# Designing a minibinder for an anti-sigma factor antagonist

The target is an anti-sigma factor antagonist from Rhodobacterales.

Target sequence: MNIKVTDDGSVALVRPEGKLDSSNAPEFEAAIVQVIDGKMTSLIIDLSKVTFMASAGLRVLLGTAKSLSRDDRALRVFGLNSLVRETFEISGFISIIDVRDSEAEARDGLD

Starting binder: NFAEIRFRRFVAFLLRLRERFLALKEEGEEEEEDEEAEVLASMTEEEFDRYARGNINFYRETMMDYFEEQERSQ

All structures and binding effects here are computed predictions, not measurements.

## Helix 2 and the middle of helix 3

What does L40F do in the binder's helix 2, where L40 rests against the target's L83? Predicted binding is essentially unchanged. The phenylalanine finds no lasting partner, suggesting that this hydrophobic contact is dispensable. The starting design remains the baseline, the best design so far and the one each candidate is built from and compared with.

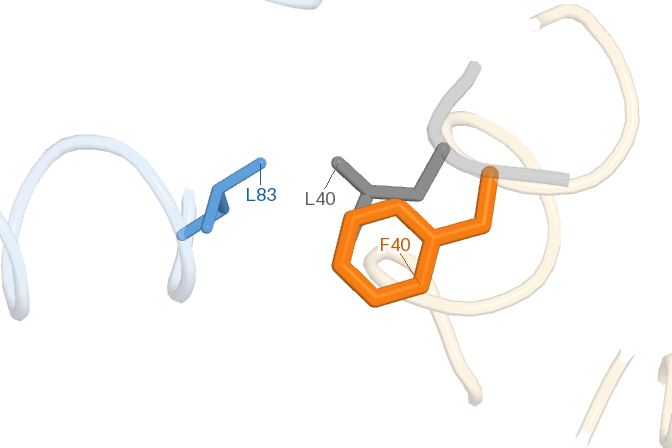
L40F beside the target's L83, with the old side chain in gray, the new one in orange and target residues in blue. Only one of the repeated predictions is pictured each time, with dashes for its possible hydrogen bonds; some don't hold up in repeat predictions, and the text doesn't count them.

How do F58Y and Y59H fare together in helix 3? The binder's F58 lies against the target's S55, L58, R59 and S91, and its Y59 also touches S91. The candidate underperforms in silico and is dropped. It has no reliable modelled pose, so its contacts cannot be read. Burying a new hydroxyl or shrinking the neighboring ring could each be costly.

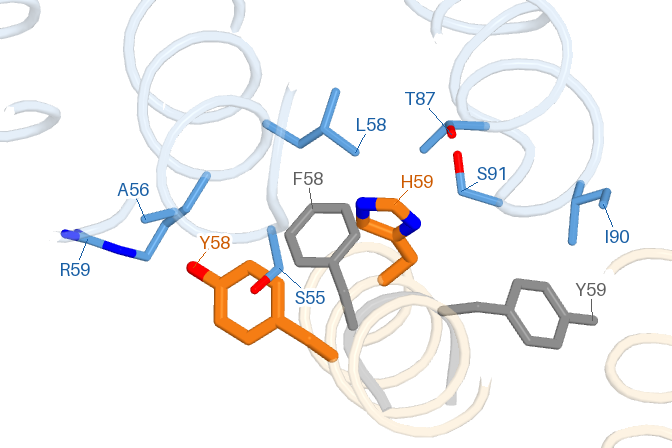
F58Y and Y59H with the target's S55, L58, R59, I90 and S91.

What about R9N with E36V? In helix 1, R9 forms salt bridges with the target's E86 and E89. In helix 2, E36 touches the target's N81 and L83 and hydrogen-bonds to S82. Predicted binding holds steady, and the baseline stays. N9 only grazes the target's I90, while V36 sits against S82 and L83. The lost polar contacts may be worth little, or new packing by the binder's F10 and F13 may offset them.

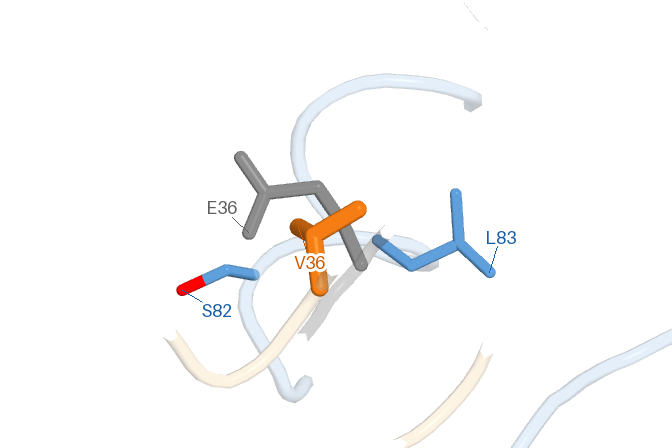
E36V near the target's S82 and L83, with the old binder laid onto the new pose.

What comes of M63L, in helix 3, where methionine reaches the target's hydrophobic L62, F93 and I96? Predicted binding is improved, and this becomes the baseline. Leucine keeps only F93, but helix 1 adjusts: F10 gains the target's T87 and S91 and F13 gains I90, while R6 lets go of E89 and I90. Similar shifts appear in the earlier neutral candidates, so they hardly explain the gain. Perhaps the less flexible leucine costs less to fix in place.

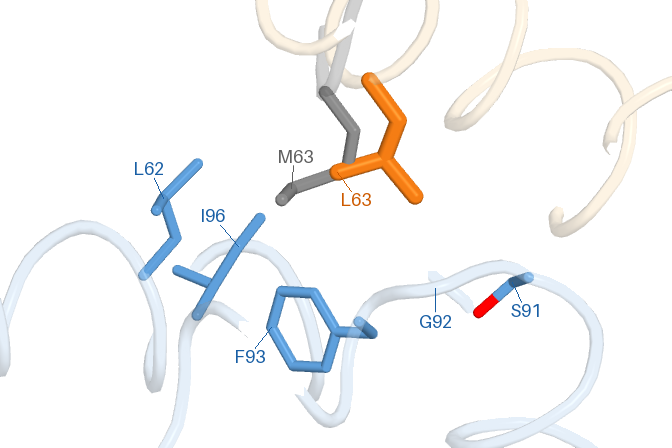
M63L among the target's L62, F93 and I96.

## The aromatic residues of helices 1 and 3

Can the binder take R16L and Y59Q at once? R16, in helix 1, has no stable contact with the target, while Y59 leans on the target's S91. The pair is computed to be strongly unfavorable and is discarded. No trustworthy pose emerges. Losing the tyrosine ring is a plausible cause, though R16L may contribute.

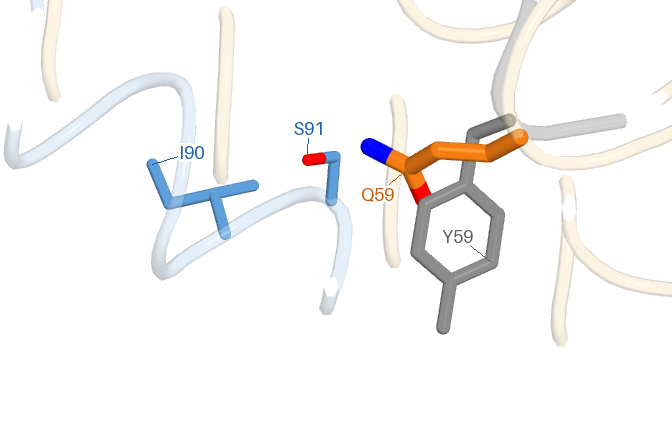
Y59Q near the target's I90 and S91.

What happens with F13Q and F58L? The binder's F13 covers the target's E86, T87 and I90, and its F58 now nestles among S55, L58, R59 and F93. Predicted binding is sharply reduced, and the complex cannot be modelled with confidence. Each swap removes a ring from the interface, so either could be responsible.

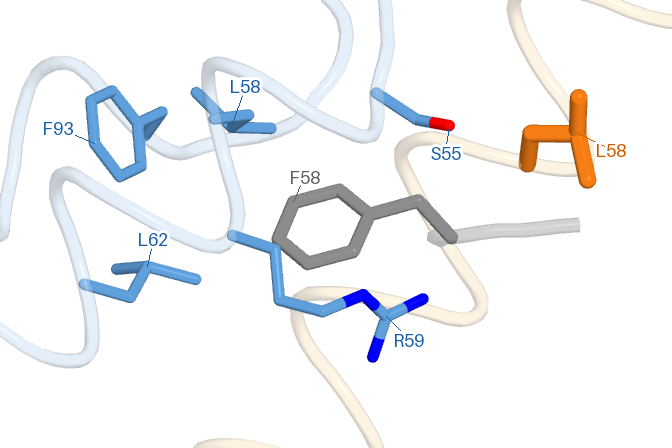
F58L with the target's S55, L58, R59, L62 and F93.

And if F13V accompanies F58L, replacing the same rings with the same target neighbors? This candidate also underperforms badly in silico, again without a dependable pose. Keeping position 13 hydrophobic offers no rescue, which casts suspicion on the shared swap.

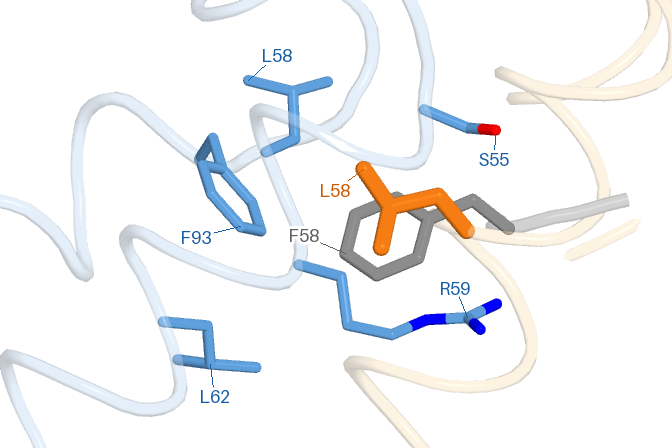
F58L amid the target's S55, L58, R59, L62 and F93.

What does F58L do alone, at its site between the target's S55, L58, R59 and F93? It is computed to be highly unfavorable, and the binder has no convincing placement. Leucine is hydrophobic too, so the site probably needs the size and flat face of phenylalanine. Because this swap suffices for a large loss, the paired candidates say little about F13. None of the F58L candidates is kept.

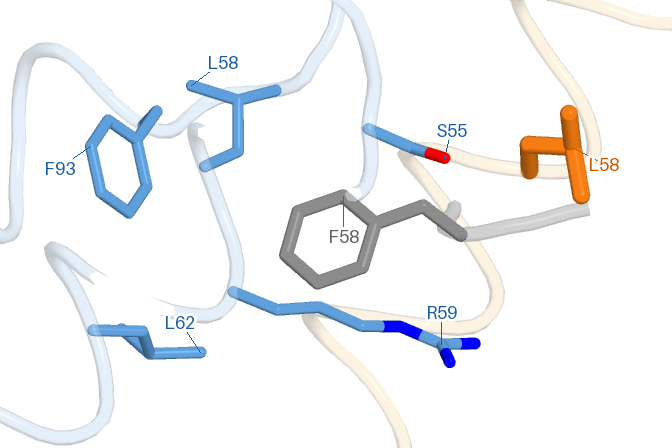
F58L and the target's surrounding S55, L58, R59, L62 and F93.

## Around the target's S55, L83 and S91

How does the binder respond to N55L, a helical turn before its F58? The asparagine only brushes the target's M53, A54, S55, L58 and T87. Predicted binding is greatly improved, and the swap joins the baseline. Leucine settles against the target's S55 and T87. The binder's V39 also gains F52 and its Y51 gains A54, although some contacts elsewhere lapse. A bulkier side chain likely fills space that asparagine leaves loose, and leucine suits a helix better.

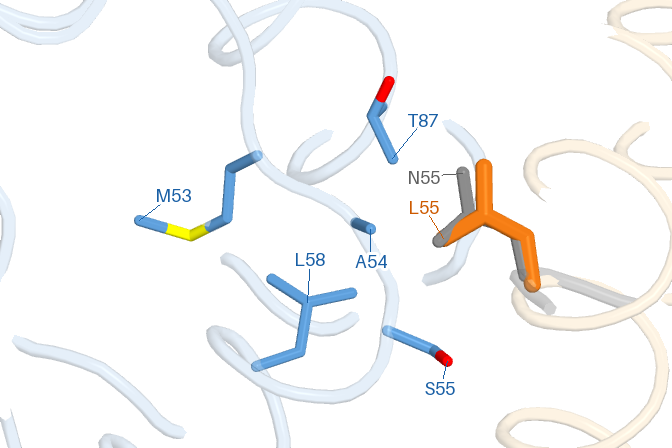
N55L with the target's M53, A54, S55, L58 and T87.

Does E36Q matter, given that the binder's E36 now sits near the like-charged E86 of the target? The candidate performs about the same in silico and is not adopted. Glutamine removes the charge and touches the target's L83. Any repulsion is probably mild, in keeping with the tolerance of valine here.

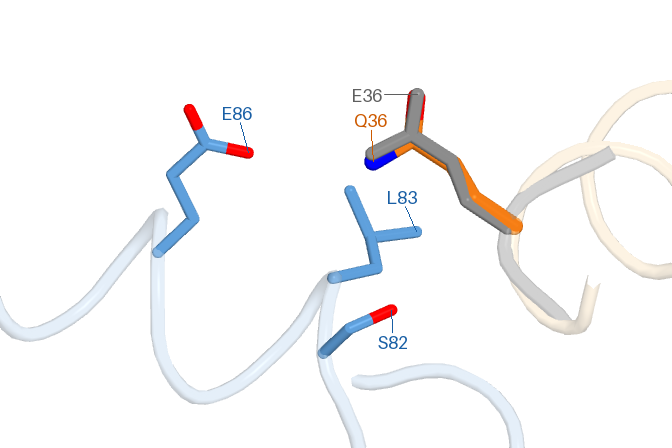
E36Q beside the target's S82, L83 and E86.

What is the effect of Y59A, at a tyrosine whose only steady partner is the target's S91? Predicted binding falls steeply, so the tyrosine stays. Alanine makes no lasting contact. A short list of partners can evidently understate a residue: the ring may cover the surface around S91 or brace the binder's own helices. That would also fit the losses in the candidates carrying histidine or glutamine here.

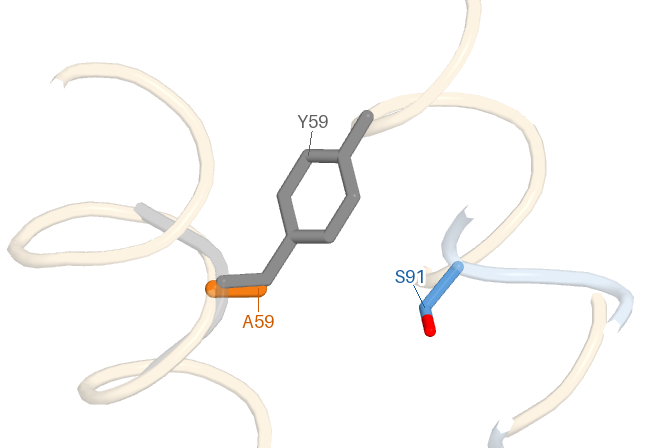
Y59A next to the target's S91.

## Helix 3 and its neighbors in helix 1

Where do L17V and L63W lead? L17, in helix 1, touches the target's L83, and L63 touches its F93. The candidate underperforms by a wide margin in silico and is set aside. V17 still reaches L83, but W63 has no stable partner, and the binder's R6, F13 and V39 each lose some packing. Tryptophan may be too large for a spot that accepts methionine and leucine, though valine's poorer fit in helices could also matter.

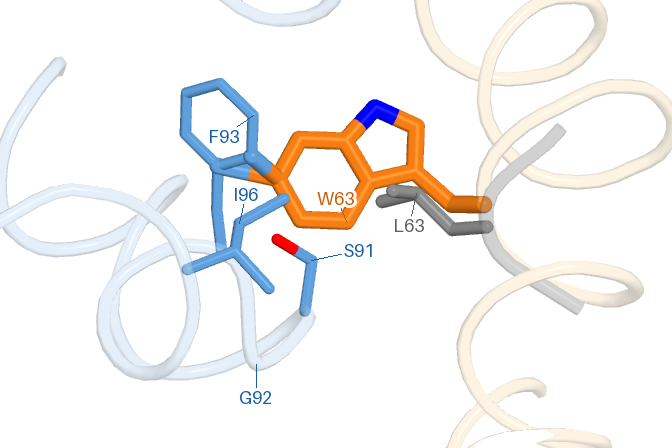
L63W near the target's S91, G92, F93 and I96.

What about L55Q, replacing the leucine that lies against the target's S55 and T87? Predicted binding is improved, making this the new baseline. Glutamine packs against the target's A54 and S55 and hydrogen-bonds to the backbone of S55. It seems to combine useful bulk with a polar tip, reaching a backbone partner that the shorter asparagine does not engage and that leucine's side chain cannot bond to.

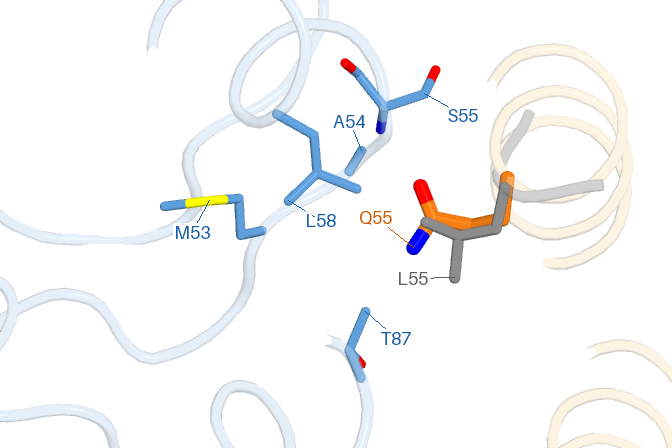
L55Q with the target's M53, A54, S55, L58 and T87.

How do A23R and T62E perform together? A23, in helix 1, has no steady target contact, and the binder's T62 now only skims the target's R59 and L62. The pair outperforms the baseline in silico, and both swaps are carried forward. E62 forms a salt bridge with the target's R59 and lies against its L62, while R23 remains unengaged. The new charge pair is the likelier explanation, but neither swap is tested alone.

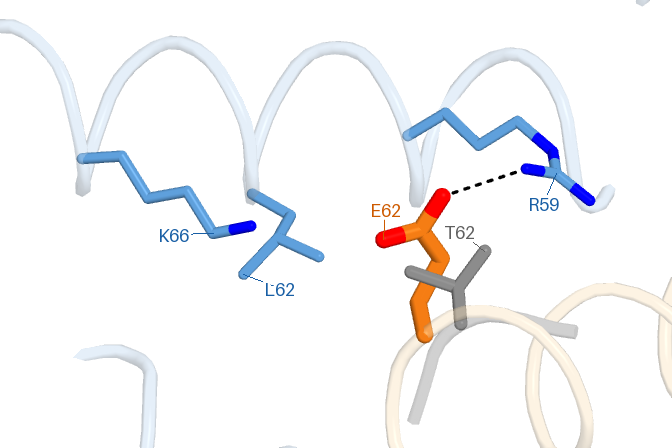
T62E facing the target's R59, L62 and K66.

What does F67L change, further along helix 3, where the ring lies over the target's G92 and I96? Predicted binding is reduced, so F67 is retained. Leucine touches the same residues, and small gains and losses elsewhere offer no clear explanation. A broad ring may simply cover this surface more fully, since glycine leaves its backbone exposed.

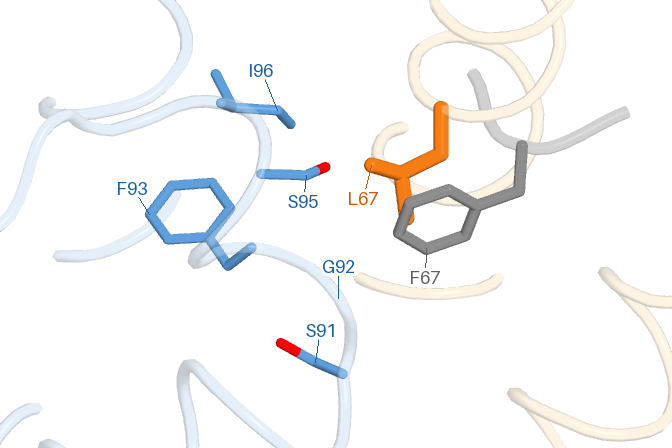
F67L by the target's G92, F93 and I96.

What follows from R9W with E62W? R9 now makes only glancing contact with the target's I90, while the binder's E62 pairs with the target's R59 and touches its L62. The combination is computed to be markedly unfavorable and is not kept. W9 still only grazes I90. W62 rests on R59 without a salt bridge, and the binder's Q55 loses the target's A54. The missing charge pair is a reasonable suspect, but the bulk of either tryptophan could share the blame.

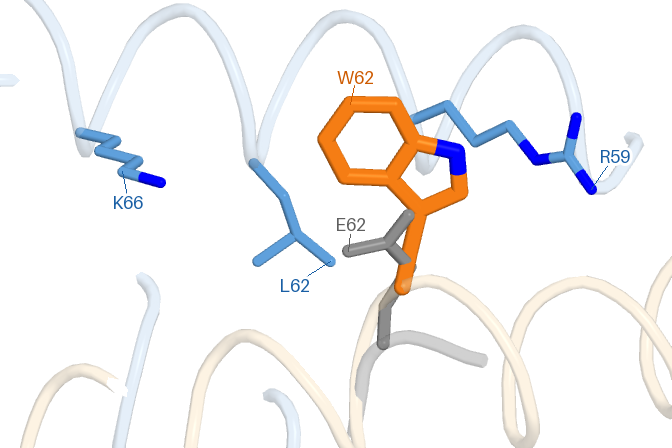
E62W with the target's R59, L62 and K66.

Does S73R make a difference at the end of helix 3, where serine has no lasting target contact? Predicted binding is effectively unchanged, and the baseline stands. Arginine finds no partner either, presumably because the position is too far from the target.

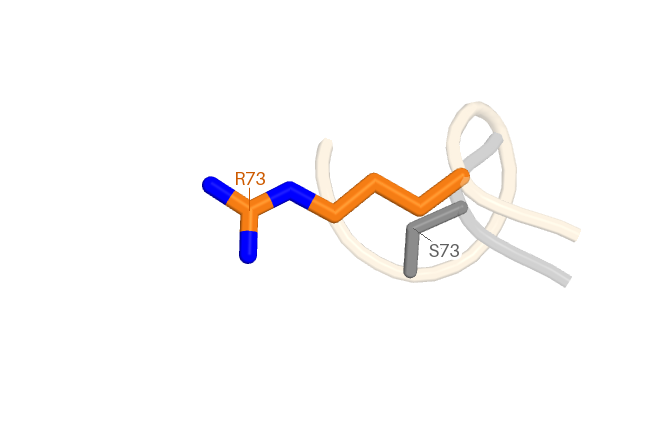
S73R, with no target residue close enough to be drawn.

## The overall design and what the target wants

The best design carries N55Q, T62E, M63L and A23R. It far outperforms the starting binder in silico, and its interface is predicted with confidence.

Final binder: NFAEIRFRRFVAFLLRLRERFLRLKEEGEEEEEDEEAEVLASMTEEEFDRYARGQINFYREELMDYFEEQERSQ

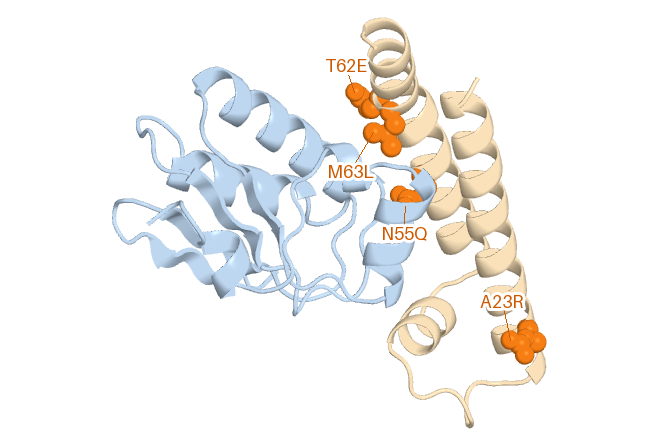
The whole final complex, with the target in pale blue, the binder in pale orange and side chains that differ from the start as orange spheres.

The predictions favor an interface built around helix 3. They call for phenylalanine at binder position 58, against the target's L58, R59, L62 and F93, and tyrosine at 59, over its S91. Position 67 prefers phenylalanine to leucine over the target's G92 and I96, while 63 does best with a compact leucine beside F93.

Polar side chains are favored where they have a partner. Glutamine at binder position 55 reaches the backbone of the target's S55. Glutamate at 62 complements the target's R59, although its benefit is seen only alongside A23R.

In the model, the binder's F10 and F13 cover the target's T87 and I90, and its V39, M43 and Y51 gather around F52, but their individual importance is untested. Binder positions 36, 40 and 73 tolerate the swaps tried without a predicted gain.

Above all, the predictions argue against shrinking the aromatic side chains at binder positions 58, 59 and 67. More tentatively, since these swaps come only in pairs, they also discourage tryptophan at 62 or 63.